# Editing a minibinder against a CCE_0567 family metalloprotein

Target, a CCE_0567 family metalloprotein from Gammaproteobacteria: MMTAAELEALRKEVKRAKRMASERAGELHDPLEQCLPKAYEDIPLIAHACYQACQNWAILNAELAALENSQV

Starting binder, 80 residues long: GPKEEEEEEEEEEEEVQKRLKAALEGFKKQIKNLKELIKILEKMLKKGEGDPEEVEEPLKLVKKILKYYEKAFEILKKMV

Predicted structure:
Amino acid sequence: MMTAAELEALRKEVKRAKRMASERAGELHDPLEQCLPKAYEDIPLIAHACYQACQNWAILNAELAALENSQV
Amino acid sequence: GPKEEEEEEEEEEEEVQKRLKAALEGFKKQIKNLKELIKILEKMLKKGEGDPEEVEEPLKLVKKILKYYEKAFEILKKMV
């Protein structure tokens, strides 16, 4: 059972997770400015971090959606 | 005050959306390129071209990178 304040905090967490996922995705898609790997070993680590950030958003967003839909 | 904070949050959200859309387009291109590179490396192994160990290690690396690109791509589509 979530209070209104707890629900709003979750919404902010979802927004933050989305922003972090966007930053990690930028590191992969813009190799000239943001995703210039210094060693080949960095590329899989950056890609894994991007996936983890996306997954964190997906988990939080699904929790938020379930709570908002249960308002019936 | 509260109005300036709301405008700043809206601008941040718009910048995040712009970055995500650009990333989706870039991911499409990178996934295509990674898949093509995998085809090239697999043909080299099948034909016995080059030192197998020098081909197999890049192939493993590229496949790992592609896996995370594809998994992230599917989630990113939901953010936009």

The site lay on the target's helices. Binder helix 1 ran past target Lys15, Lys18 and Arg19 toward Ala25, Leu28 and His29. Helix 2 followed the target's surface from Tyr40 and Pro44 past Tyr51 to Cys54 and Trp57.

All structures here were computed rather than measured, and each verdict on binding is a prediction drawn from the modeled interface. At each step, a script edited the best binder so far, called the parent, and the result was compared with that parent.

## Step 1: E12D/L76F

E12D/L76F ranked worse than the starting design. Binder Asp12 kept the salt bridge to target Arg19 but lost the packing that the longer glutamate had provided. On helix 2, Leu76 had rested on target Ala25 and Cys54. Phe76 also reached target Ala21 and Cys50, while binder Phe27 lost its contact with Cys50. The new ring may have crowded its neighbor, though either edit could have been responsible.

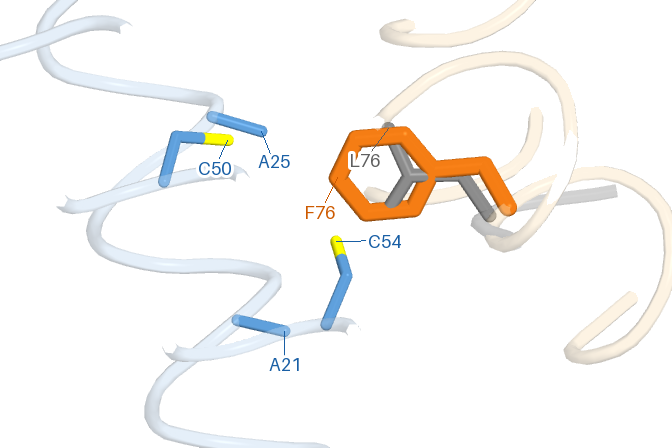
L76F beside target Ala21, Ala25, Cys50 and Cys54, with the old side chain gray, the new one orange and the target's residues blue. The close-ups each come from a single predicted structure, whose polar contacts are dashed; the text counts only contacts that most of the models share.

## Step 2: I65A/I75E

This pair was predicted to impair binding. Shrinking binder Ile65 to alanine kept the contact with target Pro44 but gave up Ile43. Binder Ile75 had packed against target Tyr51, Cys54 and Trp57, and glutamate let go of the tryptophan. Both edits removed hydrophobic surface, and a carboxylate was probably a poor match for that aromatic patch.

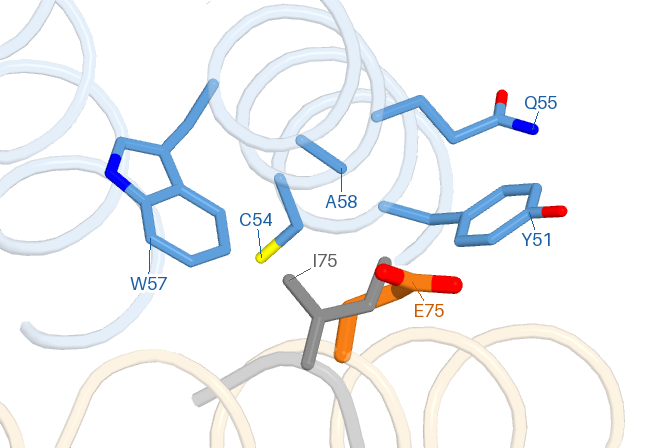
I75E with target Tyr51, Cys54 and Trp57.

## Step 3: I65L

I65L ranked about level with the parent, which stayed in place. Leucine held on to target Ile43 and lost Pro44, suggesting that this position could accept either shape of large aliphatic side chain.

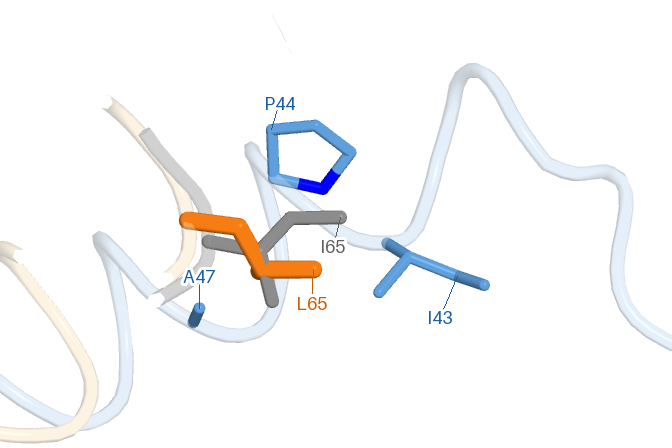
I65L with target Ile43, Pro44 and Ala47.

## Step 4: A23Y/A72I

A23Y/A72I was expected to be a stronger binder and became the parent. On helix 1, Ala23 had touched only target Ala25, whereas tyrosine extended over Gly26 and His29 too. On helix 2, Ala72 had met only target Tyr51, and isoleucine added Ala47 and Cys50.

Binder Tyr68 also gained a hydrogen bond to target His48. Meanwhile, binder Glu12 lost its salt bridge, and binder Arg19 lost its hydrogen bond and packing with target Ser22. Filling space above small target residues plausibly outweighed those losses, but the credit could not be split between the edits.

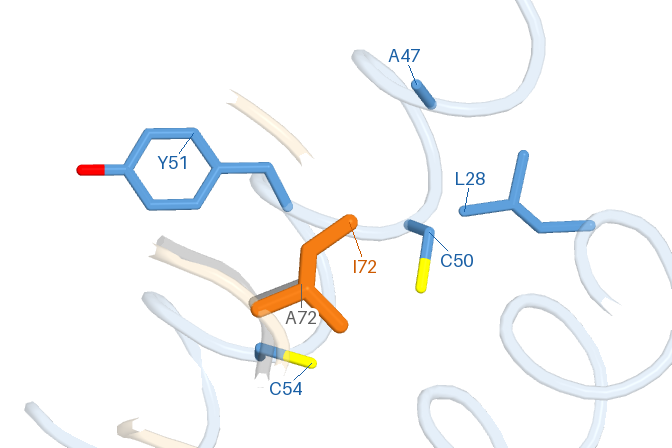
A72I with target Ala47, Cys50 and Tyr51.

## Step 5: E13Q

E13Q made little predicted difference and was not kept. Removing the charge broke the binder's salt bridge to target Lys15, while glutamine preserved the packing. Exposed ion pairs compete with water, which may explain why this one mattered so little.

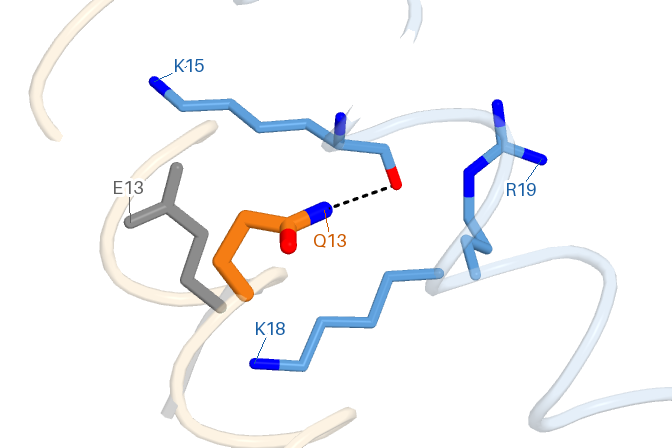
E13Q with target Lys15, Lys18 and Arg19.

## Step 6: Q30R/Y69Q

Together, these edits were expected to hurt. Binder Gln30 had no lasting target contact, and arginine added a hydrogen bond to the backbone of target His29 and packing on Leu32. However, binder Tyr69 had rested on target Leu28, where glutamine only brushed Leu28 and Leu32. Losing the ring's cover over a hydrophobic side chain may have cost more than the arginine supplied.

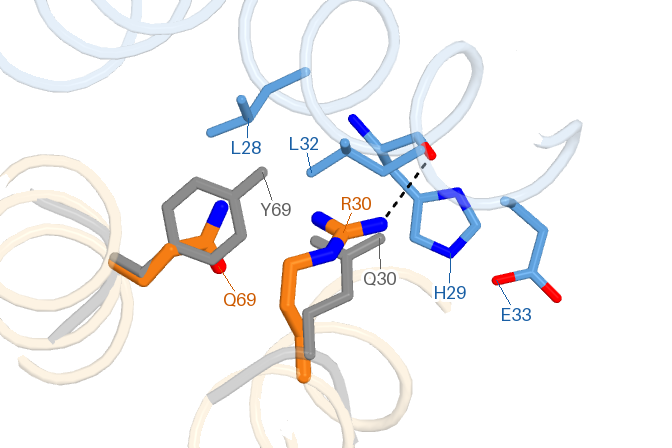
Q30R/Y69Q with target Leu28, His29 and Leu32.

## Step 7: Y23R/K64D

Y23R/K64D ranked far worse. Arginine kept the tyrosine's contacts with target Ala25 and Gly26 but lost His29. Binder Lys64 had only grazed target Pro44, and aspartate made no consistent contact. Other binder residues gained contacts, including Phe27 and Gln30 with target His29, so the contacts alone did not explain so large a drop.

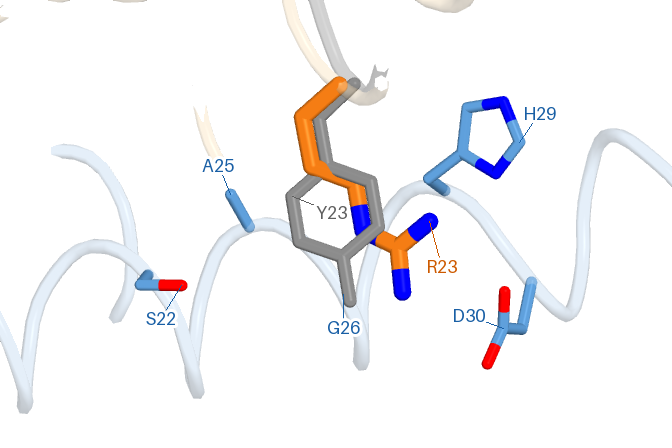
Y23R with target Ala25, Gly26 and His29.

## Step 8: M79K

M79K alone was predicted to impair binding severely. Binder Met79 had nestled among target Lys18, Ala21, Cys54 and Trp57, with its backbone hydrogen-bonded to Lys18. Lysine lost that bond and packed only on target Trp57 and Ala58, while binder Ile75 and Lys78 both came away from Trp57.

Methionine is flexible and nonpolar, well suited to such a pocket. Lysine has a similar length, but its charge would be costly to bury, especially beside the target's own Lys18.

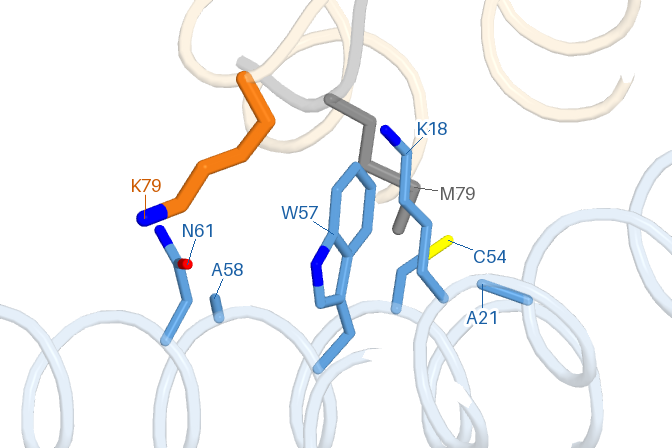
M79K with target Lys18, Ala21, Cys54, Trp57 and Ala58.

## Step 9: V16I/Y23S

The ranking hardly moved with V16I/Y23S, so the parent stood. Binder Ile16 packed on target Lys18 and Arg19 just as valine had. Ser23 gave up target Ala25 and Gly26 but stayed against His29 and hydrogen-bonded to it. That bond, along with gains elsewhere, may have offset the missing ring.

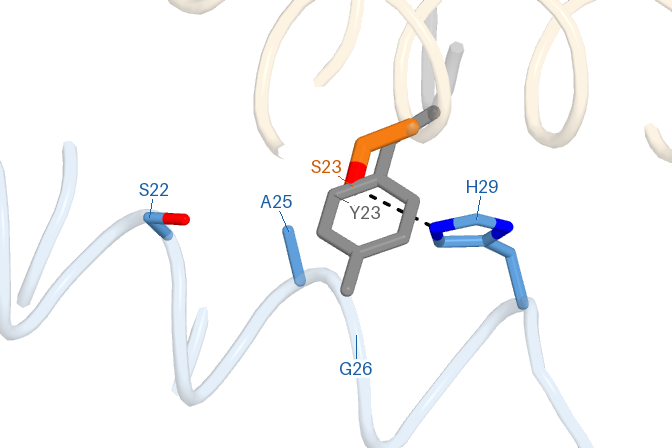
Y23S with target Ala25, Gly26 and His29.

## Step 10: E9Y/A22L

This pair was predicted to be roughly neutral and was left behind. Binder position 9 traded a glancing contact with target Lys15 for one with Lys12, and position 22 skimmed target His29 both before and after. At the rim of the interface, larger side chains apparently found little to pack against.

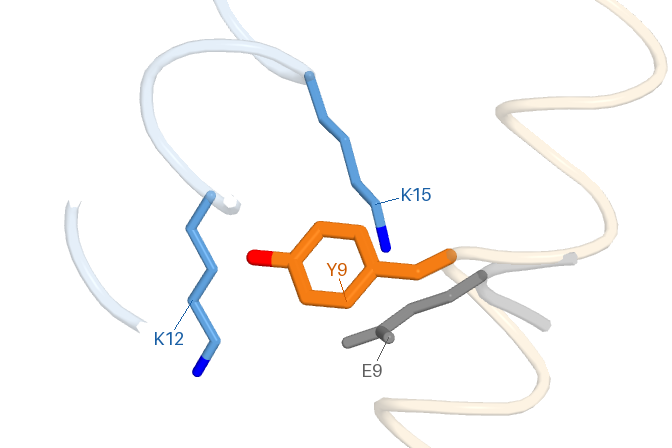
E9Y with target Lys12 and Lys15.

## Step 11: L76I

L76I was predicted to improve binding and was carried forward. In the parent, binder Leu76 only grazed target Cys54. Isoleucine packed against it, and binder Phe27 regained its contact with target His29. Isoleucine has the same volume as leucine but branches closer to the backbone, so the gain probably came from a better-fitting shape.

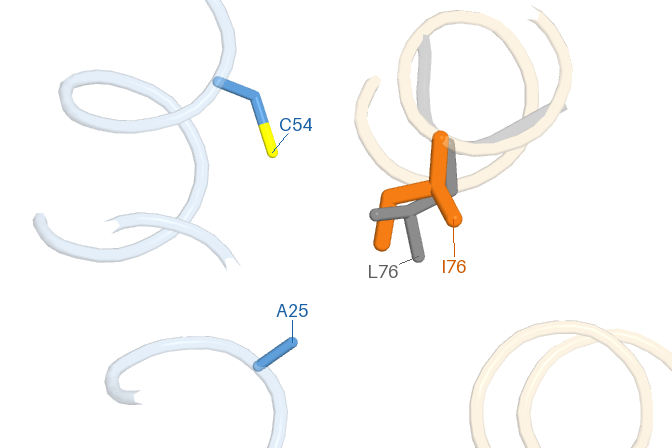
L76I with target Ala25 and Cys54.

## Step 12: Y68D/I72K

Y68D/I72K ranked far below the new parent. Binder Tyr68 had covered target Ala47, His48 and Tyr51 and hydrogen-bonded to His48, while binder Ile72 sat against target Ala47, Cys50 and Tyr51. After the edits, the binder could not be placed on the target with confidence. Putting charges into this largely nonpolar center likely disrupted the fit, though neither edit was tested alone.

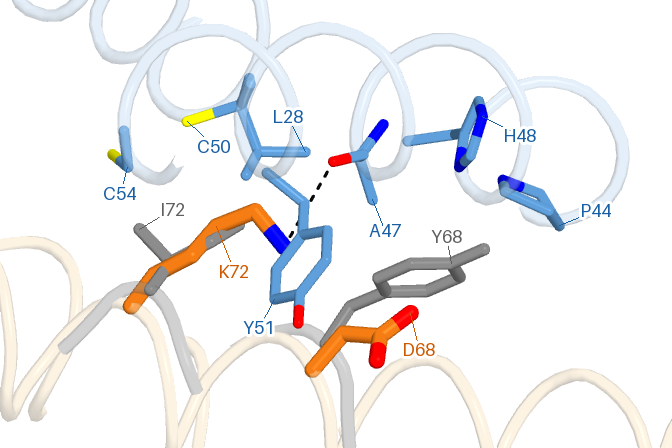
Y68D/I72K with target Ala47, His48, Cys50 and Tyr51.

## Step 13: L20V/Y23K

These edits were expected to give a weaker binder. Leu20 had packed on target Lys18 and Ser22, which the shorter valine scarcely reached. Binder Lys23 kept target Ala25 but lost Gly26 and His29. New contacts farther along helix 1, with target Asp30, Pro31 and Leu32, evidently did not compensate.

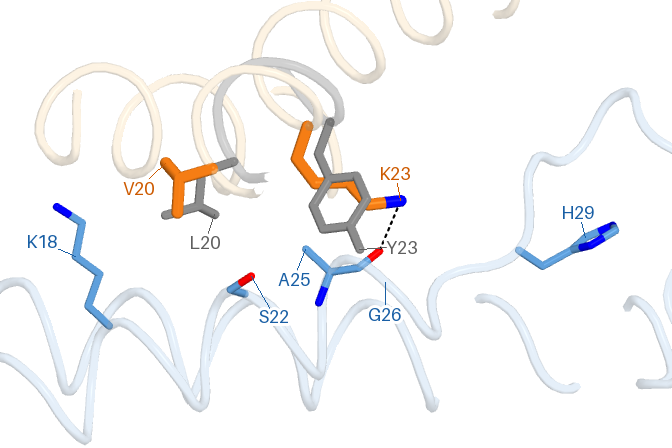
L20V/Y23K with target Lys18, Ser22, Ala25, Gly26 and His29.

## Step 14: Y69H

Y69H was expected to hurt. Histidine still packed on target Leu28, and binder Gln30 gained a hydrogen bond to the backbone of target His29, so no lost contact accounted for the result. A smaller, more polar ring may cover leucine less well, consistent with the glutamine in step 6.

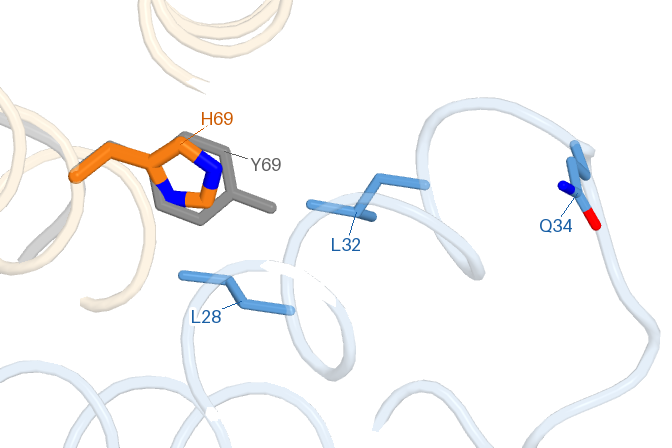
Y69H with target Leu28 and Leu32.

## Step 15: Q17H

Q17H ranked much like the parent and was not adopted. Binder Gln17 had hydrogen-bonded to target Lys18, whereas histidine found no regular partner. Like the salt bridge in step 5, this polar contact seemed dispensable.

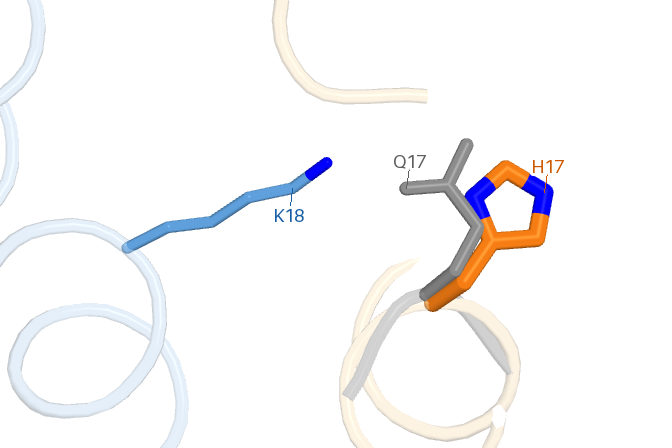
Q17H with target Lys18.

## Step 16: A22S

No real change was predicted for A22S, and the parent remained. Serine, like alanine, only skimmed target His29, so its hydroxyl apparently had little to offer there.

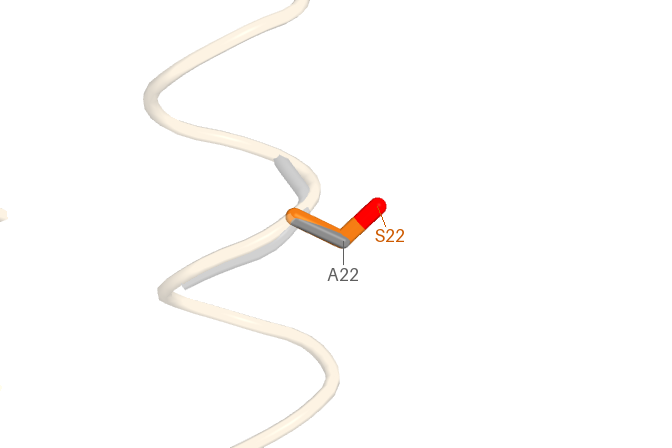
A22S, with no target residue close enough to be drawn.

## Step 17: E6L/L37D

E6L/L37D ranked better and became the parent. Neither helix 1 position made sustained contact with the target before or after, so the contacts did not explain the gain. An indirect effect on the binder's fold or placement was possible.

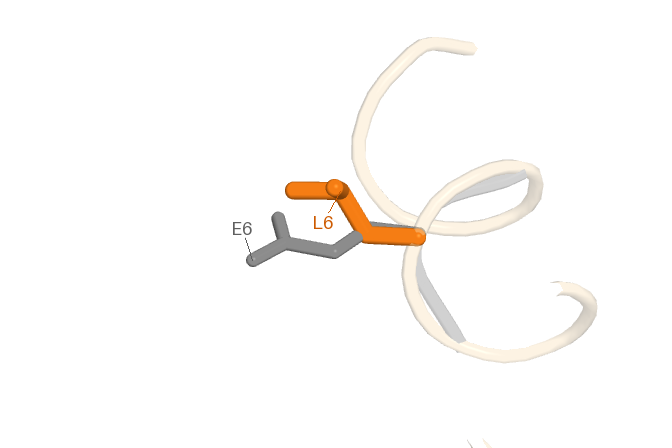
E6L, with no target residue close enough to be drawn.

## Step 18: L61I/I72A

L61I/I72A was expected to bind about as well as the parent and was not kept. Binder position 61 shifted from target Pro44 to Tyr40. Ala72 made only light contact with target Cys50, Tyr51 and Cys54, and binder Tyr68 lost its hydrogen bond to target His48. Binder Phe27 now reached target Cys50, perhaps filling some of the vacated space. In this setting, position 72 tolerated a small nonpolar residue.

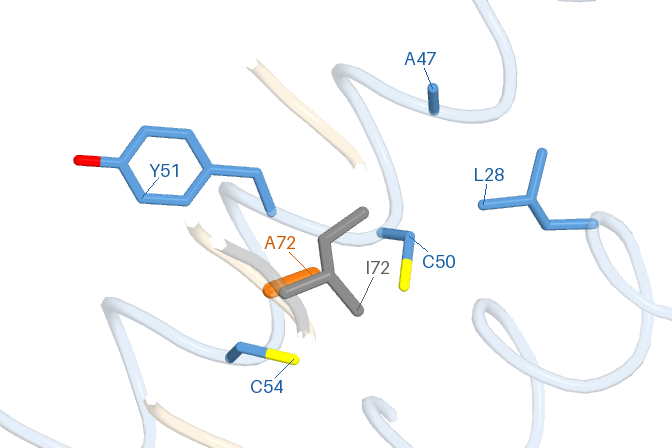
I72A with target Ala47, Cys50, Tyr51 and Cys54.

## Step 19: Y68L/Y69D

Y68L/Y69D was predicted to impair binding. Binder Leu68 retained target Ala47 and Tyr51 but lost both the packing and the hydrogen bond with His48. Binder Asp69 only brushed target Leu28 and Leu32, where tyrosine had packed on Leu28. Either edit could have contributed, though the result matched the other polar replacements at position 69.

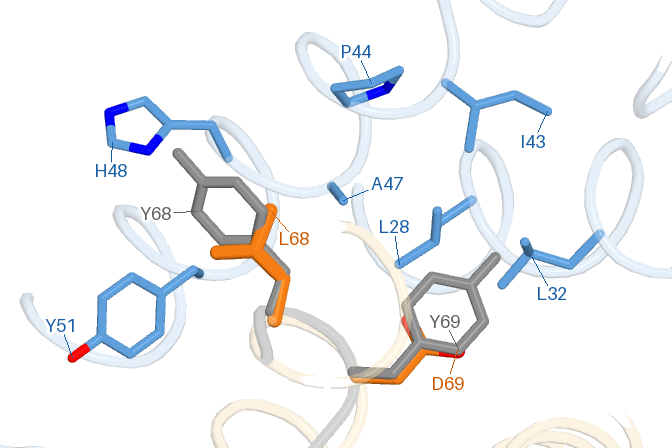
Y68L/Y69D with target Leu28, Ala47, His48 and Tyr51.

## The final design

The best design came from step 17 and carried E6L/A23Y/L37D/A72I/L76I. It ranked far better than the start, and its interface was predicted with confidence.

Final binder: GPKEELEEEEEEEEEVQKRLKAYLEGFKKQIKNLKEDIKILEKMLKKGEGDPEEVEEPLKLVKKILKYYEKIFEIIKKMV

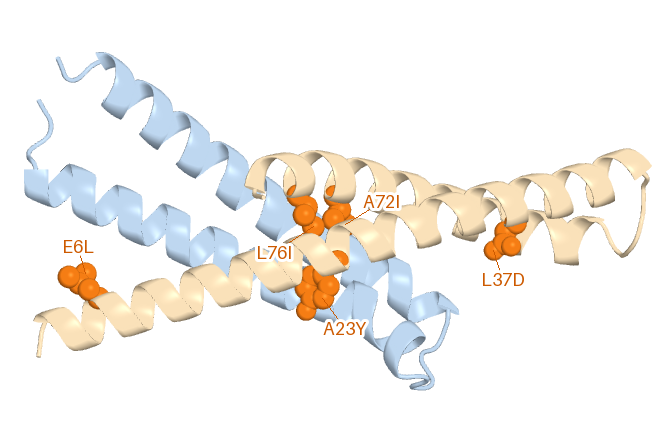
The final complex, with the target pale blue, the binder pale orange and side chains that differ from the start as orange spheres.

## What this target wants from a binder

The predictions favored close, mostly nonpolar packing along binder helix 2. The clearest evidence came from single edits: methionine at 79 in the pocket between target Lys18 and Trp57, isoleucine at 76 against target Cys54, and tyrosine at 69 over target Leu28.

Paired edits gave softer support for tyrosine at 68 beside target His48, isoleucine at 75 by target Tyr51 and Trp57, and a nonpolar residue at 72. Position 65 accepted isoleucine or leucine against target Ile43.

On helix 1, Leu20 and Phe27 packed against the target in the final model. Position 23 fared well with tyrosine or, alongside V16I, serine, both of which reached target His29. The polar contacts at binder positions 13 and 17 and the rim positions 9 and 22 counted for little.

The predictions argued against lysine at 79 and smaller, polar replacements for Tyr69. Designs with charges at 23, 68, 72 or 75, or phenylalanine at 76, also ranked worse, although each of those edits came paired with another.